Designing a minibinder against [ribosomal protein bS18]-alanine N-acetyltransferase

Target, from Hyphomicrobiales: MPLGLDDLDEAAEIHSEAFTQAWSGDEFASLLGQGGTFGFIVRAESGHKAVGVVLARLTVDEAEILTIAVDKSVRGKGIGRLLMDNVLQYLHAERAASLFLEVEETNAPALALYRKLRFEEVGRRPAYYAGADGTRKSALILKRNLRD

Starting binder: GEMKIDIEIERENGSEVYIKIRFKDGVMNVKVTIKKDGEEEESEVEIDLSGVKEIPPAKRALLRRATMRFALRPDLTPREIVEGVEETVRREIQ

A model of the two together, with the target as the first chain:
Amino acid sequence: MPLGLDDLDEAAEIHSEAFTQAWSGDEFASLLGQGGTFGFIVRAESGHKAVGVVLARLTVDEAEILTIAVDKSVRGKGIGRLLMDNVLQYLHAERAASLFLEVEETNAPALALYRKLRFEEVGRRPAYYAGADGTRKSALILKRNLRD
Amino acid sequence: GEMKIDIEIERENGSEVYIKIRFKDGVMNVKVTIKKDGEEEESEVEIDLSGVKEIPPAKRALLRRATMRFALRPDLTPREIVEGVEETVRREIQ
């Protein structure tokens, strides 16, 4: 289902369970209100709690995943693939040239999914120092060509 | 609040792009360095954001991704990348 303004508090809740630097519903609203920004939400059943969200942005012919999150209770059940398939179908209809995303290098399930979806590594964002323990992780920058 | 973004990209033409973005006390500094064939070119700008106390997480992500897209373009110089990032900051954050 397309992500709408009535979904944003639930989107923020899923996001906060997946990321330490969580986005608020107001931040989702601000982004969704900008041109080229779109998203999808997945619910376990009609009228039930949302279990997955994706937000993306298409600028001219290049697109990016701004965030994607799946509720912990339903991970491994193809929700991430479903979200990405909807984004890709939308971008195909819009004749987008490429889609970018960023993923932590240690996120093996996401990396496996993105490889199946024909994403390739094009760069890295180096780890930065965080917290007293000094443990940090790099992110991979992945790209899929959409016009081949 | 403070913000730090570091981006390091190896382009297909063999050049390496290093971008450091720092925000503190209403001032954002953007520094871009490109290294190729033992040579180095860089550009730097300070952006006055005195009305901004902190940059929200979603806006940090948006800035990081836009900056990354500039860095991946092999035709851009450090100055052009800095200008693109500055325009993004004005449009999205201010």
């Amino acid at each position: 289902m397309p992500l709408g303004l009535d979904d944003l508090d639930e989107a923020a809740e899923i996001h906060s369970e997946a990321f330490t630097q969580a986005w608020s519903g107001d931040e989702f609203a601000s982004l969704l209100g900008q041109g080229g920004t779109f998203g999808f939400i997945v619910r376990a059943e009609s009228g039930h709690k949302a279990v997955g969200v994706v937000l993306a942005r298409l600028t001219v012919d290049e697109a990016e995943i701004l965030t994607i999150a799946v509720d912990k209770s339903v991970r491994g059940k193809g929700i991430g693939r479903l979200l990405m398939d909807n984004v890709l179908q939308y971008l195909h209809a819009e004749r987008a040239a490429s889609l970018f995303l960023e993923v932590e290098e240690t996120n093996a399930p996401a990396l496996a999914l993105y490889r199946k979806l024909r994403f390739e590594e094009v760069g890295r964002r180096p780890a930065y120092y965080a917290g007293a323990d000094g443990t940090r992780k790099s992110a991979l920058i992945l790209k899929r060509n959409l016009r081949d | 609040g403070e913000m730090k973004i570091d981006i390091e990209i190896e382009r297909e033409n063999g050049s390496e792009v290093y971008i450091k973005i720092r925000f503190k006390d209403g001032v954002m500094n953007v520094k871009v360095t490109i290294k190729k064939d033992g040579e180095e070119e860089e550009s730097e700008v300070e952006i006055d954001l005195s009305g901004v106390k902190e940059i929200p997480p979603a806006k940090r992500a948006l800035l990081r991704r836009a900056t990354m897209r500039f860095a991946l373009r092999p035709d851009l110089t450090p100055r052009e990348i800095v200008e693109g990032v500055e325009e993004t900051v004005r449009r999205e954050i201010q």

The target site mixes hydrophobic residues (Trp23, Leu31, Phe100, Val122, Ile141) with acidic ones (Glu62, Glu64, Glu102, Glu121) and basic ones (Arg57, Arg124, Arg125). The binder meets it mainly through its first strand and first helix. All structures and effects on binding are computed, not measured, and reflect a prediction model's assessment of the interface. Each variant is compared with the parent sequence, the best design up to that point.

1. Problem: What does E8Q do in the binder's first strand? Solution: It ranks about the same, and the parent sequence stays. Binder Glu8 rests against target Pro126, but the variant cannot be placed reliably, so glutamine's contacts are unknown.

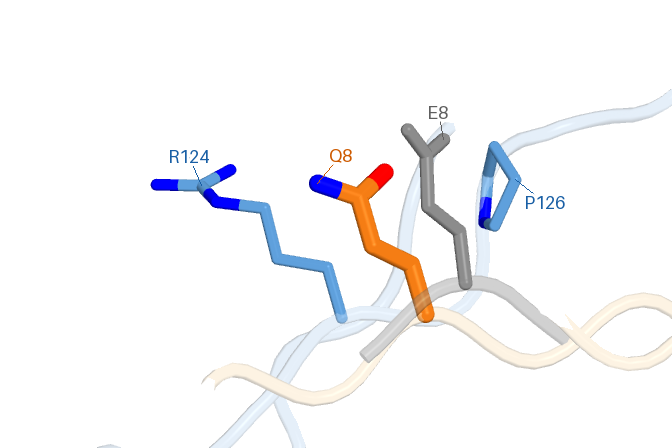
E8Q beside target Arg124 and Pro126, with the old side chain gray, the new one orange and target residues blue. Here and below, any dashes link polar atoms that lie close in one sampled model; some don't hold up in repeat predictions, and the text doesn't count them.

2. Problem: How does L62Q/R69E fare in the first helix? Solution: It ranks lower. Binder Leu62 contacts target Leu31, and binder Arg69 forms a salt bridge with target Glu64. The variant's pose is uncertain; lost hydrophobic packing, repulsion between acids, or both could be responsible.

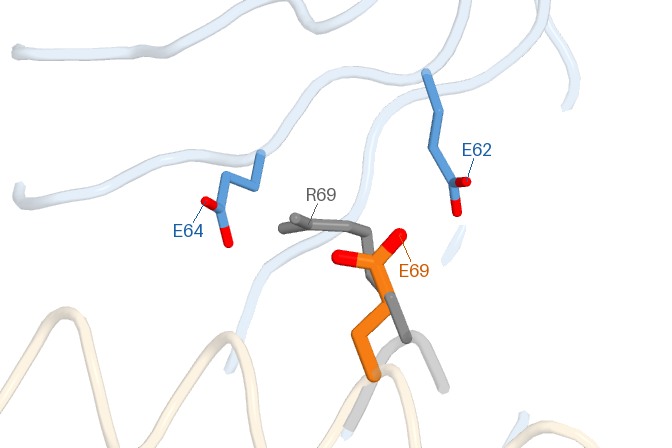
R69E with target Glu62 and Glu64.

3. Problem: What follows from I7T/E92W, in the first strand and second helix? Solution: The pair is predicted to be tolerated, without displacing the parent sequence. Binder Thr7 gains a hydrogen bond to target Arg125, while Trp92 gives up glutamate's hydrogen bond to target Gln34 and salt bridge with target Arg57. These changes may cancel or each matter little.

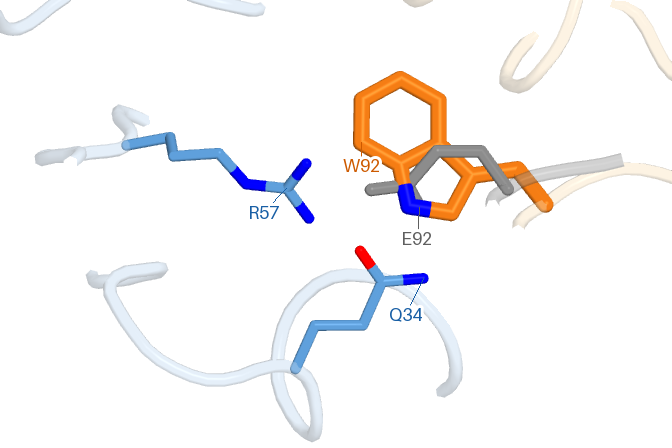
E92W with target Gln34 and Arg57.

4. Problem: Does reversing a first-strand charge with E10R matter? Solution: Predicted affinity is far higher, and this becomes the parent sequence. Binder Glu10 only grazes target Val122, whereas Arg10 makes a backbone-to-backbone hydrogen bond with it and a salt bridge with target Glu121. Matching that negative charge probably helps the strands pair.

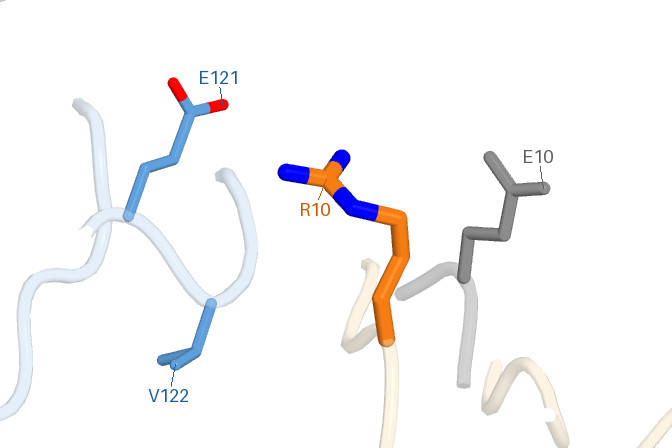
E10R with target Glu121 and Val122.

5. Problem: How does the larger side chain of I7Y fare? Solution: It ranks far lower. Binder Ile7 hardly reaches the target, while Tyr7 lies against target Glu102, Arg125 and Ile141, hydrogen bonding to the glutamate. However, binder Arg64 loses packing against target Glu102, and binder Arg65 loses its hydrogen bond to target Leu66's backbone. The ring may crowd the neighboring helix.

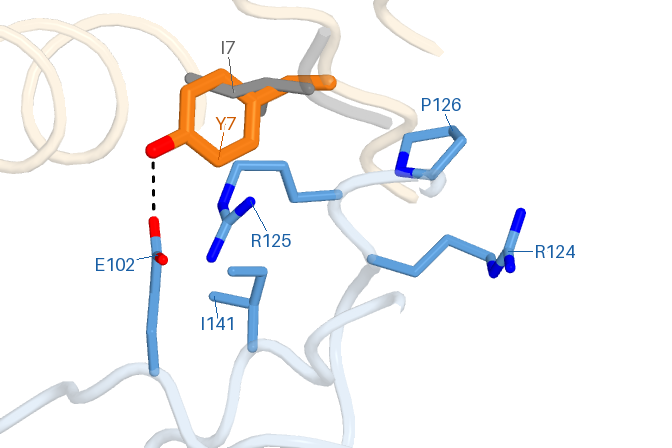
I7Y with target Glu102, Arg124, Arg125, Pro126 and Ile141.

6. Problem: What is the effect of K4R/E92R? Solution: Predicted affinity is about unchanged, so neither mutation is kept. Binder Arg4 touches target Tyr128 more lightly than lysine does, and binder Arg92 sits near target Arg57 without the hydrogen bond to target Gln34. Both positions appear permissive.

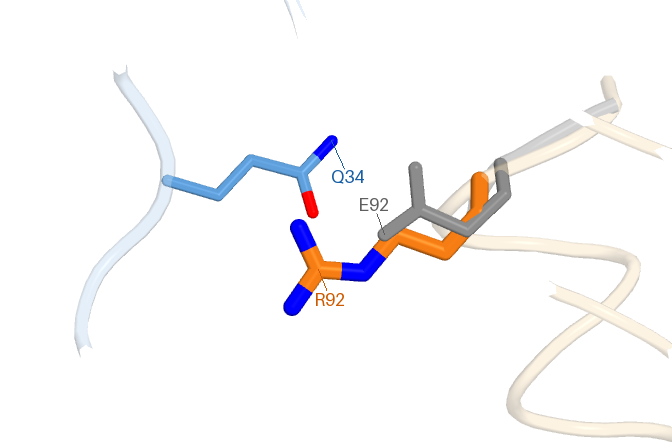
E92R with target Gln34.

7. Problem: What happens with R10L? Solution: It is predicted to be severely damaging, and no dependable pose emerges. Leucine cannot reproduce binder Arg10's salt bridge with target Glu121, which plausibly anchors the strand.

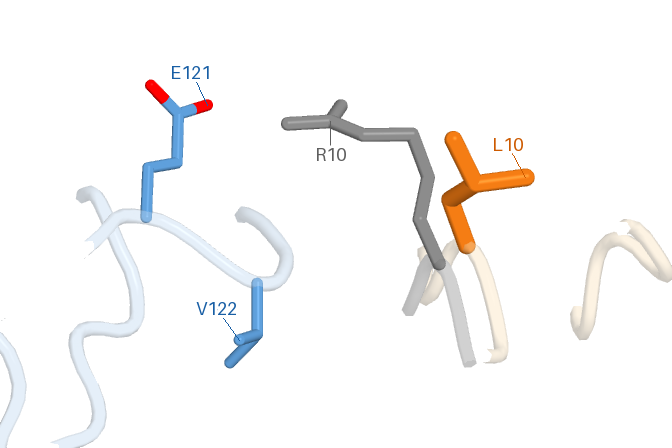
R10L with target Glu121 and Val122.

8. Problem: Does removing a first-helix charge with R60Q matter? Solution: The variant ranks about level, and the parent sequence stands. Either side chain merely brushes target Gln21, suggesting that binder position 60 contributes little.

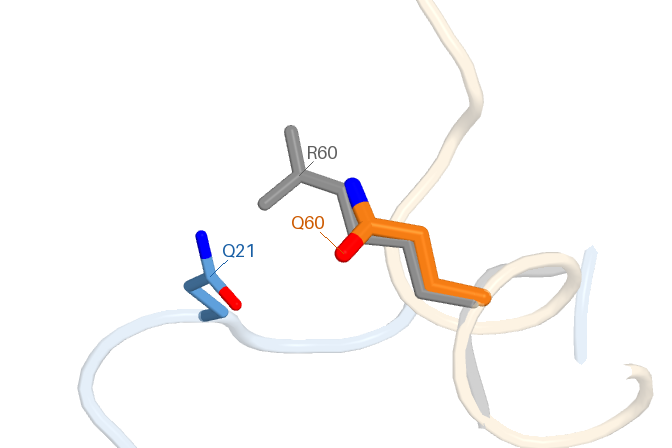
R60Q with target Gln21.

9. Problem: How does the first strand respond to K4P/I7L? Solution: The variant underperforms in silico. Binder Pro4 retains contact with target Tyr128 and binder Leu7 meets target Arg125, but binder Arg69 loses packing against target Thr59. Proline lacks a backbone NH and may disturb the strand, although its effect is not isolated.

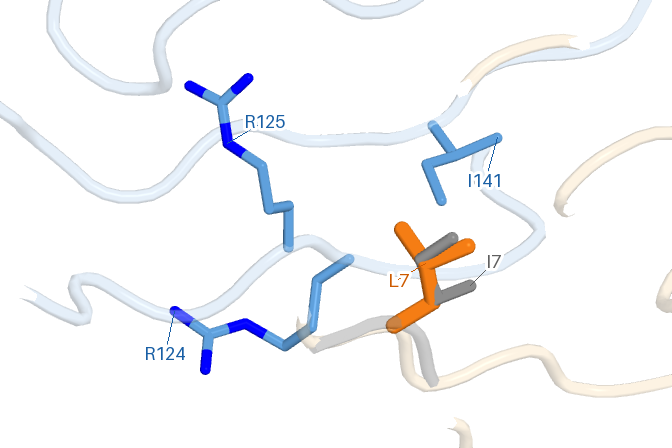
I7L with target Arg124, Arg125 and Ile141.

10. Problem: What does shortening an acid with E8D do? Solution: It is computed to be strongly unfavorable. Binder Asp8 keeps the backbone hydrogen bond with target Arg124 and contact with target Pro126, but no longer packs against that arginine. Binder Arg69 also loses contact with target Thr59 and Phe100. Since charge is conserved and glutamine is tolerated in variant 1, reach seems important.

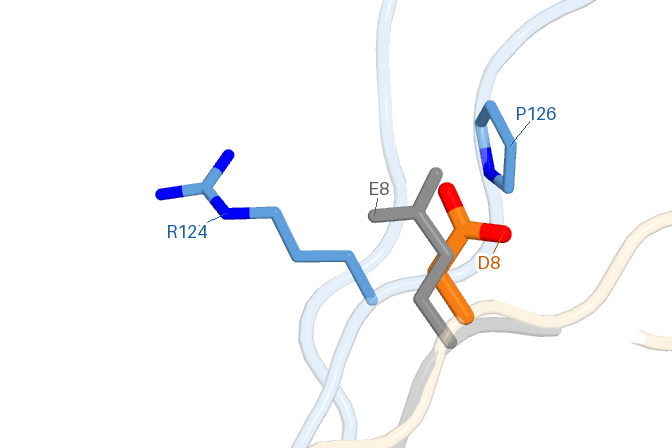
E8D with target Arg124 and Pro126.

11. Problem: How does a more hydrophobic strand, D6I/R10V, compare? Solution: Predicted affinity is much lower. In the parent sequence, Asp6 rests on target Pro126 and Arg10 pairs with target Glu121. The variant's placement is unreliable. Losing the salt bridge fits the R10L result, though D6I may contribute.

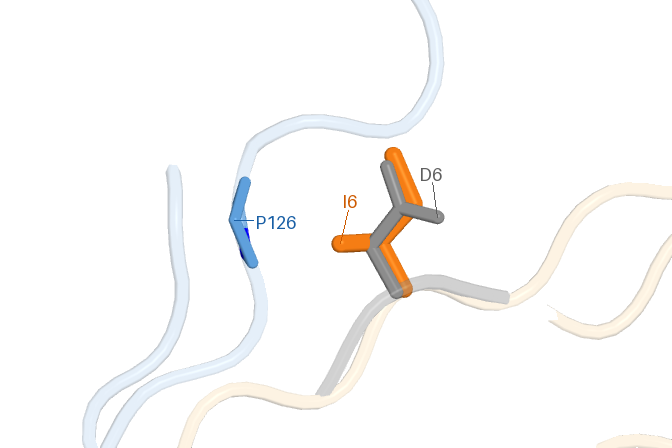
D6I with target Pro126, the variant overlaid on the earlier design's pose.

12. Problem: What about polar replacements at the same positions, D6E/R10N? Solution: This pair ranks lower. Binder Asn10 preserves the backbone bond with target Val122 but lacks the salt bridge, and binder Glu6 only skims target Pro126. Retained strand pairing may explain why the drop is smaller than with leucine or valine.

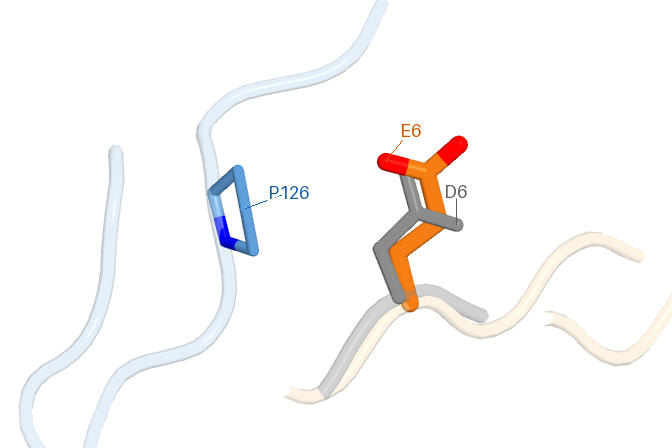
D6E with target Pro126.

13. Problem: What results from changing strand and helix together with I7Y/M68I? Solution: The variant outperforms the parent sequence in silico and replaces it. Binder Tyr7 again hydrogen bonds to target Glu102, while binder Ile68, like methionine, contacts target Phe100, Glu102 and Ile141. Only M68I separates this from variant 5. The shorter isoleucine may accommodate the ring better, though the contacts alone do not explain the reversal.

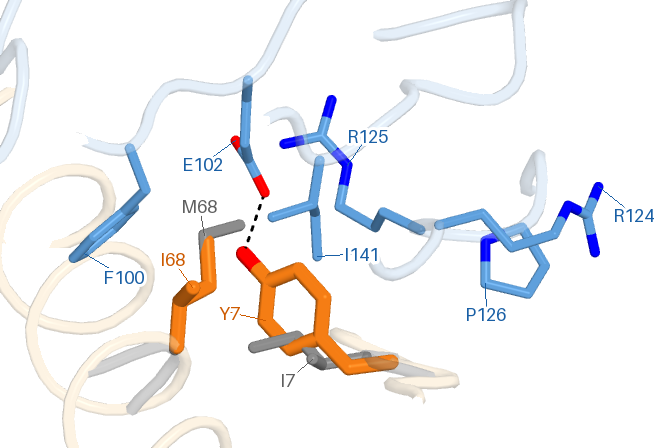
I7Y/M68I with target Phe100, Glu102, Arg125 and Ile141.

14. Problem: How does Y7L fare in this background? Solution: It is computed to be roughly neutral, and tyrosine stays. Binder Leu7 keeps contact with target Arg125 but loses target Glu102 and Ile141, while binder Ala58 regains a backbone hydrogen bond to target Glu27. Tyrosine's own hydrogen bond therefore seems dispensable.

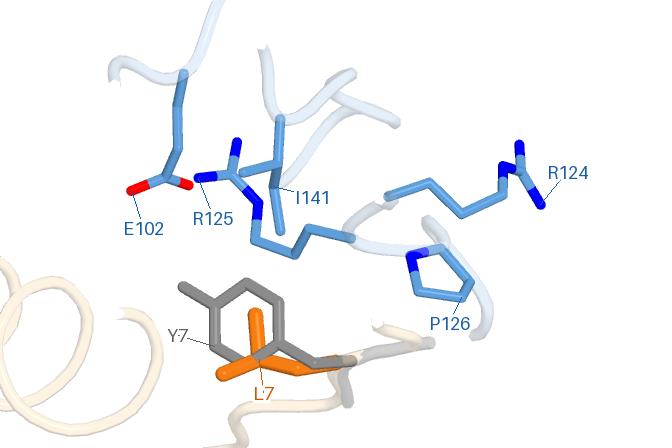
Y7L with target Glu102, Arg124, Arg125, Pro126 and Ile141.

15. Problem: What does trimming a first-helix side chain with R65A do? Solution: It is predicted to be advantageous and is carried forward. Binder Arg65 forms a salt bridge with target Glu102 and hydrogen bonds to the backbone of target Ile65 and Leu66. Alanine keeps only the packing against target Glu64, while binder Ala58 recovers its bond to target Glu27. Perhaps the helix settles better, or burying arginine costs more than its bonds repay.

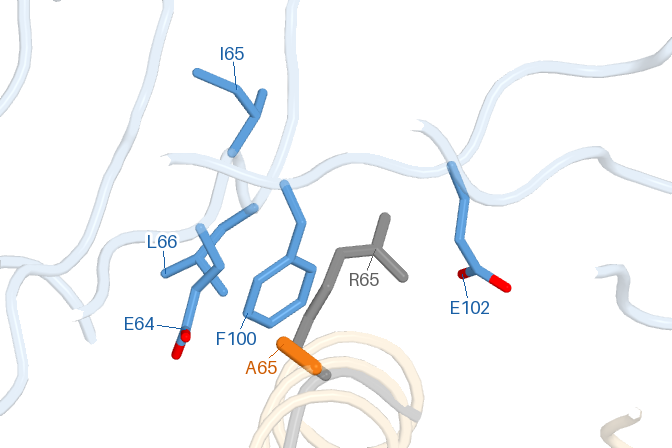
R65A with target Glu64, Ile65, Leu66, Phe100 and Glu102.

16. Problem: How does the adjacent mutation R64W compare? Solution: It ranks lower and is not kept. Binder Trp64 contacts target Phe100, Leu101 and Glu102, replacing arginine's salt bridge to that glutamate with a hydrogen bond. Binder Tyr7 meanwhile loses target Glu102 and Ile141, suggesting that the rings compete for space.

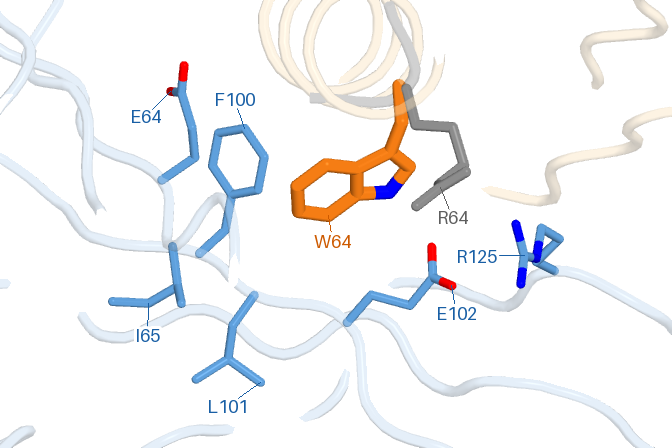
R64W with target Phe100, Leu101, Glu102 and Arg125.

The best design overall carries I7Y/E10R/R65A/M68I and ranks far higher than the start: GEMKIDYEIRRENGSEVYIKIRFKDGVMNVKVTIKKDGEEEESEVEIDLSGVKEIPPAKRALLRAATIRFALRPDLTPREIVEGVEETVRREIQ

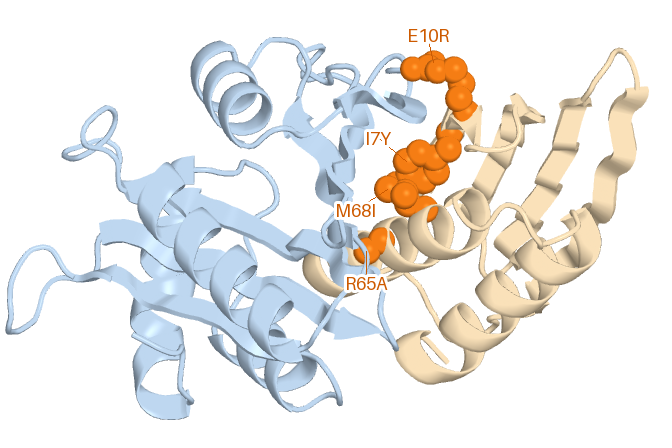
The final complex, with the target pale blue, the binder pale orange and side chains that differ from the start as orange spheres.

Against this target, the predictions favor a binder strand that pairs with the backbone of target Val122 and Arg124 and complements the nearby charges. Binder position 10 does best with arginine facing target Glu121, and position 8 suits glutamate, long enough to lie along target Arg124.

In the helix, the modelled interface rests on hydrophobic side chains: binder Ala58, Ala61 and Leu62 cover target Trp23 and Leu31, while binder Ile68 and Leu72 cover target Phe100, Val122 and Ile141. The predictions favor a small alanine at binder position 65, with binder Arg64 and Arg69 retained opposite target Glu102 and Glu64, respectively. Alongside Ile68, binder position 7 accepts tyrosine or leucine, and positions 60 and 92 appear tolerant.

They disfavor a binder with an acidic or uncharged residue at 10, aspartate at 8, tryptophan at 64, or Tyr7 together with Met68, as well as the pairs L62Q/R69E and K4P/I7L. Extra contacts from one side chain appear to be a poor trade when they displace those of its neighbors.